The site on this target, a putative lichenan-specific phosphotransferase enzyme IIA component from Aerococcus christensenii, posed a problem of mixed chemistry. Methionines, leucines and a phenylalanine lay among acidic and other polar side chains, across helices and a loop, so a binder had to cover greasy surface while accommodating charge.

Target sequence: MEEELLSTIMTIIMKSGQAKDACYRALQAAKKGEETATLLQEATDFMNEAHQAQTTLMSQEASGVEFKLSLLVVHAQDHLMTTLTYMDLVKELIALYEQGQIKRD

Starting design, an 86-residue minibinder: SPGESLEETVARIVRKGAMQNIIYLALLRLMSDVNDGLPPADLRGQVADIERDLAALQAEFDDPNVRRLGVDADETLARMRARINQ

Co-folded model of the target and the binder:
Amino acid sequence: MEEELLSTIMTIIMKSGQAKDACYRALQAAKKGEETATLLQEATDFMNEAHQAQTTLMSQEASGVEFKLSLLVVHAQDHLMTTLTYMDLVKELIALYEQGQIKRD
Amino acid sequence: SPGESLEETVARIVRKGAMQNIIYLALLRLMSDVNDGLPPADLRGQVADIERDLAALQAEFDDPNVRRLGVDADETLARMRARINQ
Repeated sequence: MEEELLSTIMTIIMKSGQAKDACYRALQAAKKGEETATLLQEATDFMNEAHQAQTTLMSQEASGVEFKLSLLVVHAQDHLMTTLTYMDLVKELIALYEQGQIKRD
Repeated sequence: SPGESLEETVARIVRKGAMQNIIYLALLRLMSDVNDGLPPADLRGQVADIERDLAALQAEFDDPNVRRLGVDADETLARMRARINQ
């Protein structure tokens, strides 16, 4: 019960971090004129796992666990939301490099 | 997007993130408040606020993350309405 909630929270945080890392690596590839698609797909896959864990968190009532808003839950939500925005911004930067609108390394 | 300045694009992306964050937090608060047994009228007010904010987000943005929030919100609100009306 408590272990399942904590595991879900940690999955949100960890997968959000992995998505950011893959997305950052895609940006570095774009700067070098290298292919970015595989790394962006990895970032998307990690993000999908983080979202699935968030959906589980929101549905935990069906498992008989009373939902309680806590600082740790809010912290995990912030990781997820900041990653969403980070990935959107990085994709715009990658597009600028690929369009030749910023100088490549 | 074409014809949009970088500054406008960044502002739009940041606004989209903020709107999604506010809605998700409101959903989490609603779930907690339903479990705490707050008065039904207050809870229905929270539901209406979430629905308004979601509609505003969806009117401006359409991407996989916004669509996912819509699905999560619809599912959560359906469950909370059922409990509020008990």

All structures and binding outcomes here were computed, and none was measured. Each mutant was made from, and compared with, the best design up to that point, called the reference. The starting design, the first reference, met the target through helices 1 and 3.

## Thr9Tyr

Thr9Tyr was predicted to impair binding. In binder helix 1, Thr9 had rested against target Glu92, and tyrosine kept that contact while adding a hydrogen bond. Elsewhere, binder Asp72 lost its hydrogen bond to target Thr55, so the larger ring may have shifted the fit.

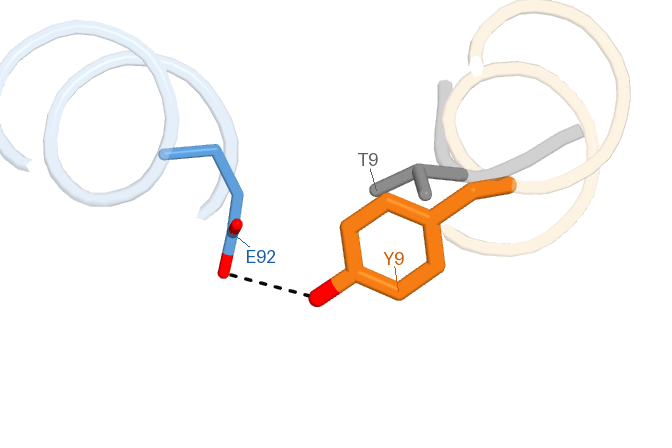
Thr9Tyr beside target Glu92, with the old side chain gray, the new one orange and target residues blue. These views use one predicted model apiece and draw its polar contacts as dashes; the text follows the consensus of the predictions, so the two can differ.

## Arg68Trp

Arg68Trp was predicted to be severely damaging. From helix 3, the arginine had hydrogen-bonded to target Asn48 and lain against His51. The mutant could not be placed reliably, but a rigid indole plausibly suited this polar patch less than a flexible hydrogen-bond donor.

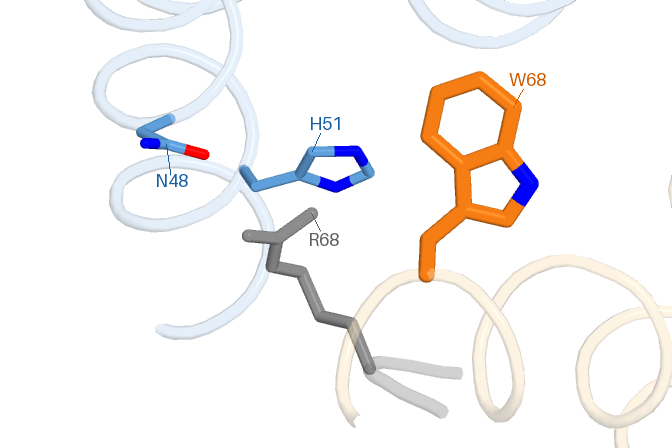
Arg68Trp laid onto the reference pose, with target Asn48 and His51.

## Lys16Val

For Lys16Val, the prediction was impaired binding. The helix 1 lysine had formed a salt bridge with target Asp88, whereas the short, uncharged valine found no lasting partner. Binder Tyr24 and Asn65 also lost hydrogen bonds, and new contacts farther along helix 1 evidently did not compensate.

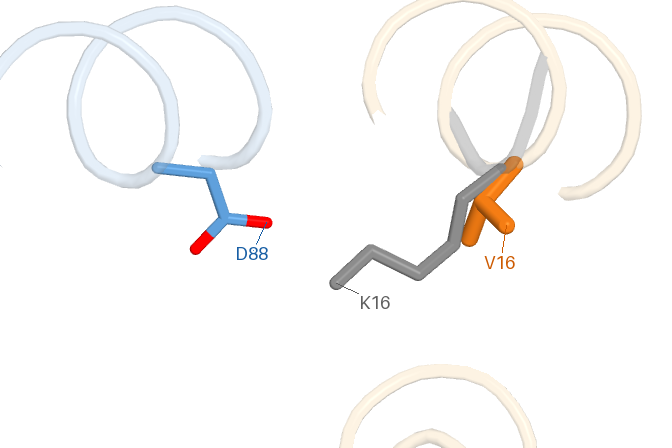
Lys16Val near target Asp88.

## Ser32Arg

Ser32Arg was predicted to be damaging. Serine, in helix 1, had sat against Phe67 of the target loop, while arginine only grazed Leu69. Binder Asn35 and Arg79 lost hydrogen bonds to the target backbone, suggesting that the long side chain disturbed a close approach.

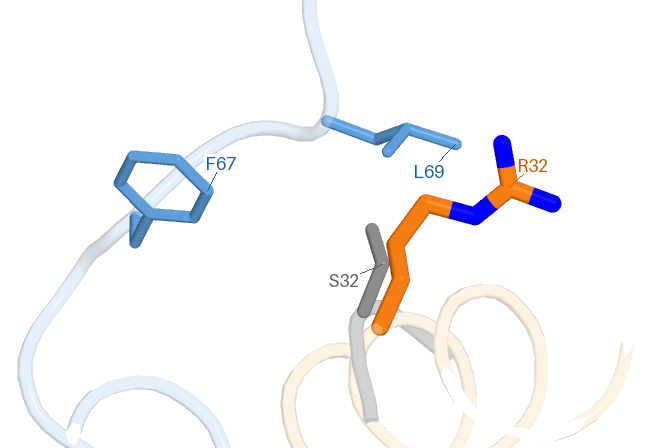
Ser32Arg with target Phe67 and Leu69.

## Arg79Asp

Arg79Asp was predicted to impair binding. This helix 3 arginine had hydrogen-bonded to the backbone of target Met58 and paired with Glu61. Aspartate held no stable contact, probably being too short and of the same charge as the glutamate.

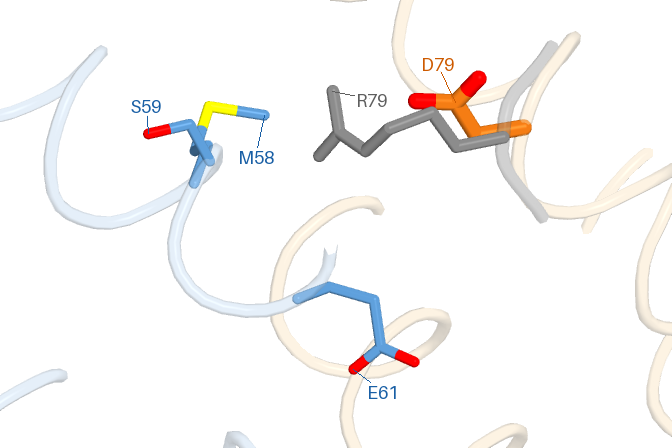
Arg79Asp with target Met58, Ser59 and Glu61.

## Arg29Phe

With Arg29Phe, predicted binding was greatly impaired. The helix 1 arginine had only brushed target Leu69, and the mutant had no dependable modelled position on the target. So marginal a contact did not explain the size of the loss.

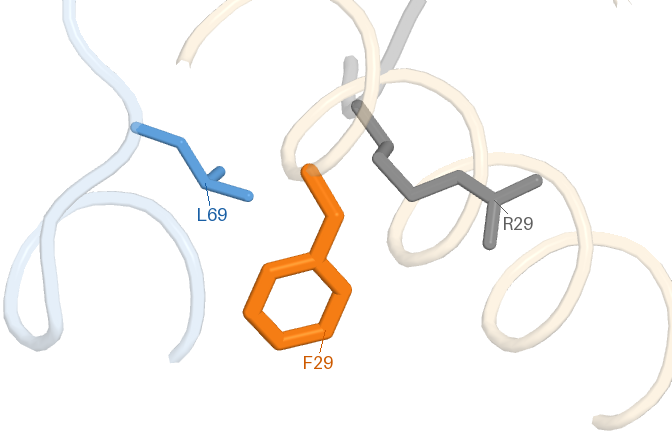
Arg29Phe laid onto the reference pose, near target Leu69.

## Ile13Asn

Ile13Asn was predicted to be damaging. Isoleucine in helix 1 had nestled against target Asp88, Leu89 and Glu92. Asparagine retained only Leu89, and binder Val10 lost its own contact with that leucine. Nonpolar packing here seemed to be worth more than the polar contacts gained, which included a salt bridge from binder Arg12 to target Glu92.

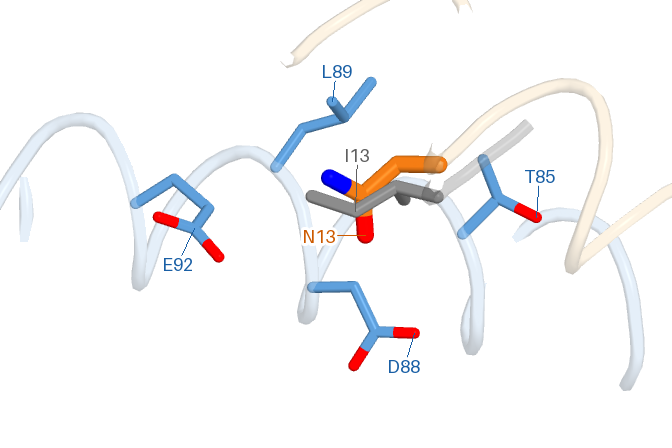
Ile13Asn with target Thr85, Asp88, Leu89 and Glu92.

## Arg68His

Arg68His was predicted to impair binding severely. As with tryptophan, no trustworthy pose emerged to show what replaced the arginine's contacts with target Asn48 and His51. Since a small ring fared as poorly as a large one, arginine's reach, flexibility or charge probably mattered more than bulk alone.

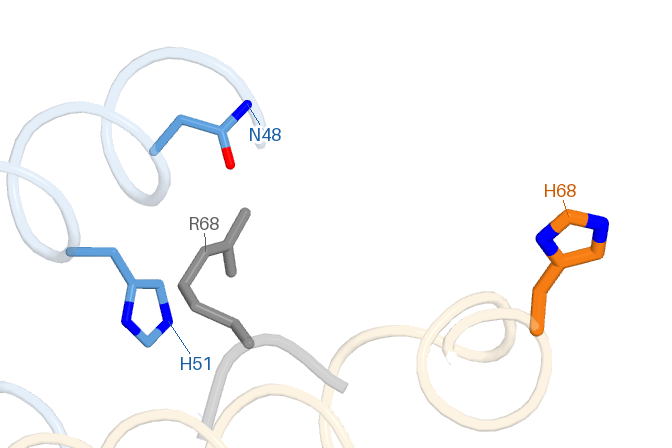
Arg68His laid onto the reference pose, with target Asn48 and His51.

## Asn65Thr

Asn65Thr was predicted to be tolerated, with binding about unchanged, and the reference stayed. Threonine preserved this helix 3 position's packing against target Leu84 but dropped the hydrogen bond to His51. That bond was either dispensable or offset by a new one from binder Ser32 to the backbone of target Leu69.

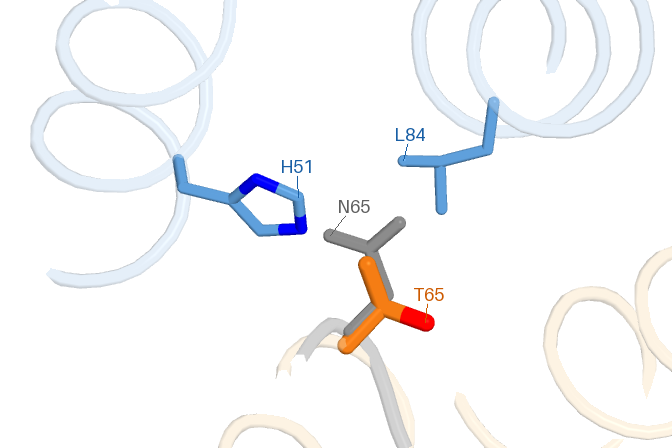
Asn65Thr with target His51 and Leu84.

## Leu28Phe

Leu28Phe was predicted to improve binding and became the reference. Leucine in helix 1 had touched target Phe67 and Gln77. Phenylalanine kept both and reached Leu57, Met58 and Val73, apparently filling a largely hydrophobic hollow between the target's helices and loop. Binder Ser32 also gained a hydrogen bond to the backbone of target Leu69.

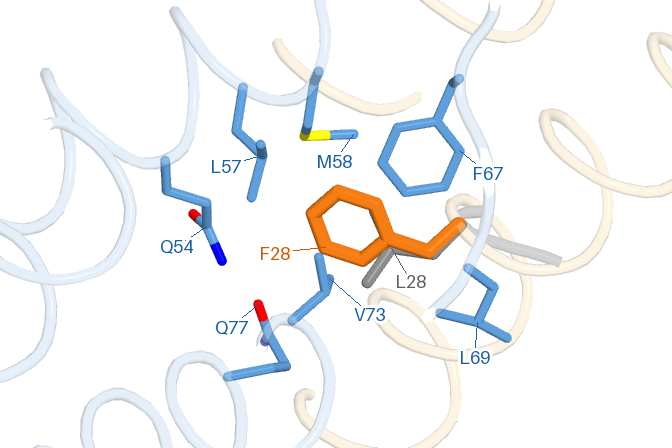
Leu28Phe among target Gln54, Leu57, Met58, Phe67, Leu69, Val73 and Gln77.

## Asn35Gln

Asn35Gln was predicted to be tolerated but offered no clear gain, so it was not kept. The longer amide in helix 1 still lay against target Glu66 and hydrogen-bonded to the Phe67 backbone. Binder Ser32 and Asp36 lost contacts with the loop while Arg79 gained one with target Ala62, with little net effect.

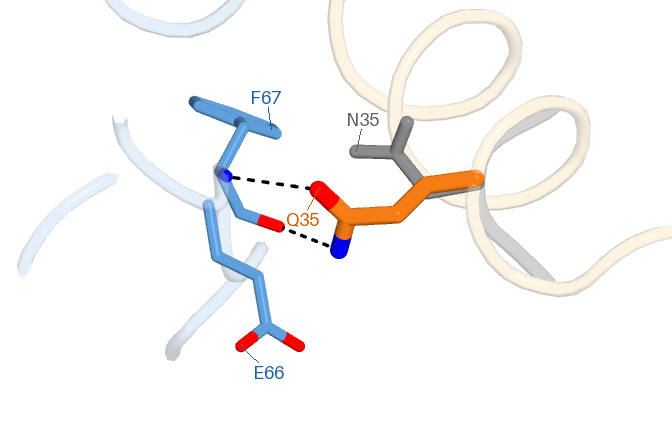
Asn35Gln beside target Glu66 and Phe67.

## Phe28Val

Phe28Val was predicted to be highly damaging. Valine touched only target Phe67, giving up Leu57, Met58, Val73 and Gln77, and binder Met31, Asn35 and Asp36 lost loop contacts too. The order of phenylalanine over leucine over valine suggested that this hollow rewarded hydrophobic volume.

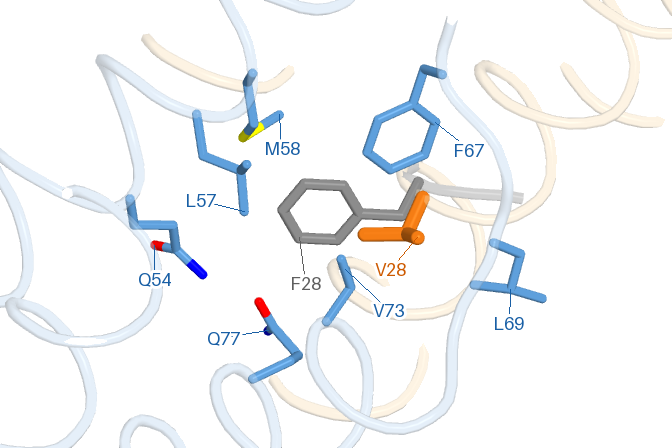
Phe28Val among target Gln54, Leu57, Met58, Phe67, Leu69, Val73 and Gln77.

## Asp36Lys

The charge reversal Asp36Lys was predicted to impair binding. Aspartate in helix 1 had formed a salt bridge with target Lys68, whereas lysine settled on no partner. Repulsion may have loosened the fit to the loop, since binder Phe28 and Met31 both lost touch with target Phe67.

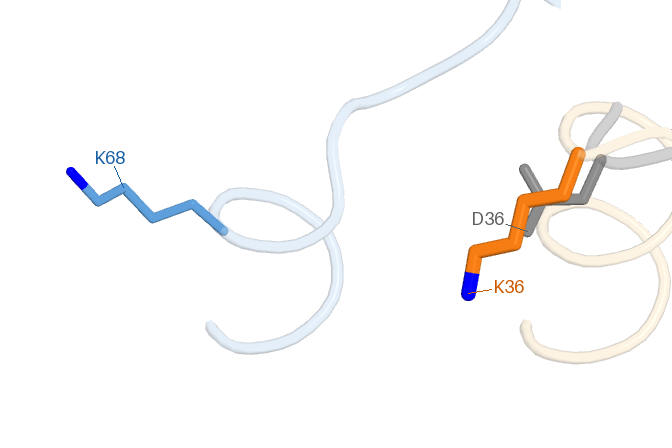
Asp36Lys near target Lys68.

## Gly17Leu

Gly17Leu was predicted to impair binding greatly. The helix 1 glycine had made only faint contact with target Thr85, and the mutant could not be positioned with confidence. The lack of a side chain may have let the helices approach closely, leaving no room for leucine.

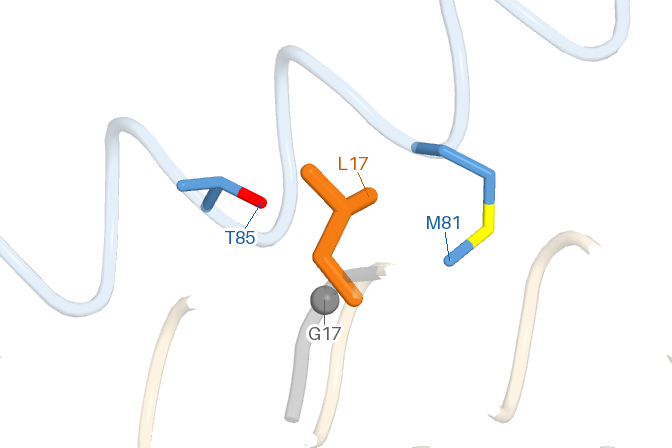
Gly17Leu laid onto the reference pose, with target Met81 and Thr85.

## Tyr24Glu

For Tyr24Glu, the predicted damage was large. The helix 1 tyrosine had packed against target Gln54, Met58, Gln77 and Met81 and hydrogen-bonded to Gln54. Glutamate kept the hydrogen bond but packed only against Met81, and binder Leu25, Thr76 and Arg79 also lost contacts. The ring's broad nonpolar face therefore seemed more important than the hydrogen bond.

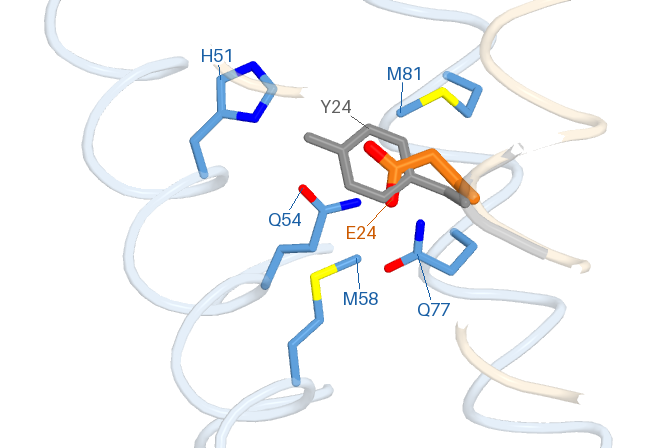
Tyr24Glu with target His51, Gln54, Met58, Gln77 and Met81.

## Gln20Asp

Gln20Asp was predicted to be very damaging. Glutamine in helix 1 had skimmed target Met81 and Leu84, and aspartate pressed against Met81. Binder Asn21 gained a hydrogen bond to target Asp78, while binder Met80 lost contact with target Glu61. These small shifts hardly explained the outcome, though a negative charge against methionine, on an already acidic surface, may have been costly.

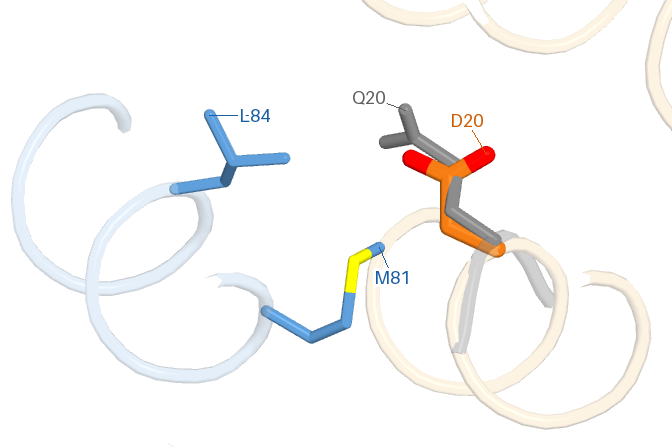
Gln20Asp with target Met81 and Leu84.

## Asn21Arg

Asn21Arg was predicted to be advantageous and was carried forward. Asparagine in helix 1 had rested on target Met81. Arginine kept that packing and added a salt bridge to Asp78, which apparently outweighed the loss of binder Arg79's bridge to target Glu61 and binder Tyr24's contact with target Gln77.

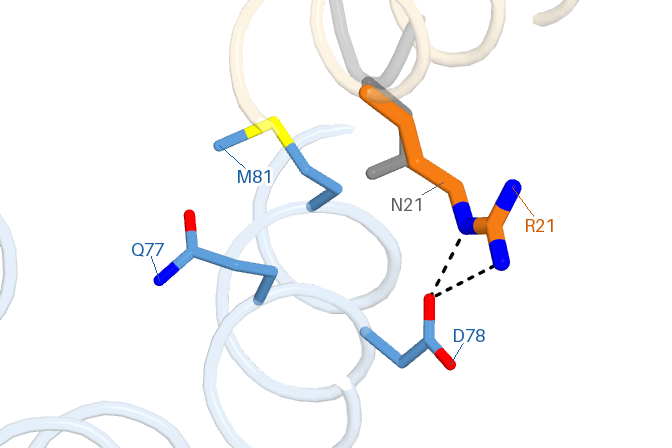
Asn21Arg with target Gln77, Asp78 and Met81.

## What the target wants

The best design was Leu28Phe+Asn21Arg, with a confidently modelled interface and predicted binding far better than that of the starting design.

Final sequence: SPGESLEETVARIVRKGAMQRIIYLALFRLMSDVNDGLPPADLRGQVADIERDLAALQAEFDDPNVRRLGVDADETLARMRARINQ

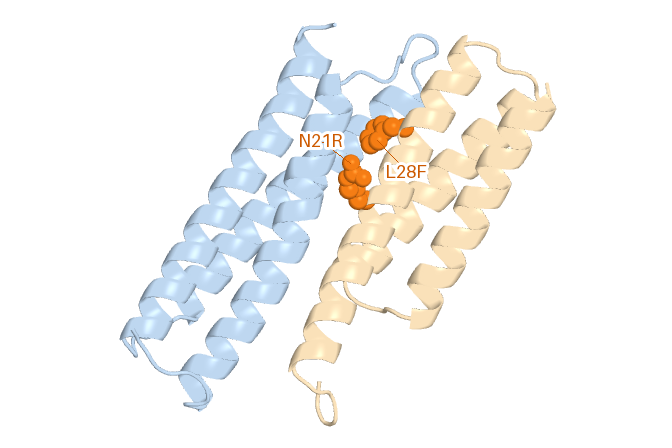
The final complex, with the target pale blue, the binder pale orange and the side chains that differ from the start as orange spheres.

The predictions favored a nonpolar core along binder helix 1: phenylalanine at 28 in the hollow lined by target Leu57, Met58, Phe67 and Val73, tyrosine at 24 across Met58 and Met81, and isoleucine at 13 against Leu89. Around that core they favored complementary charges, with binder Lys16 facing target Asp88, Arg21 facing Asp78, and Asp36 facing Lys68. On helix 3 they preferred arginine at 68, by target His51, and at 79, although the latter ended up against target Ala62 and Ser63 without its salt bridge.

Conservative polar swaps at binder positions 35 and 65 were predicted to be tolerated. The predictions argued against larger side chains at Thr9, Gly17 and Ser32, acids at 20, 24 and 79, a positive charge at 36, and aromatic rings at 29 and 68. Sparse contact did not make a position safe to change, since the mutations at Gly17, Gln20 and Arg29 all brought large predicted losses.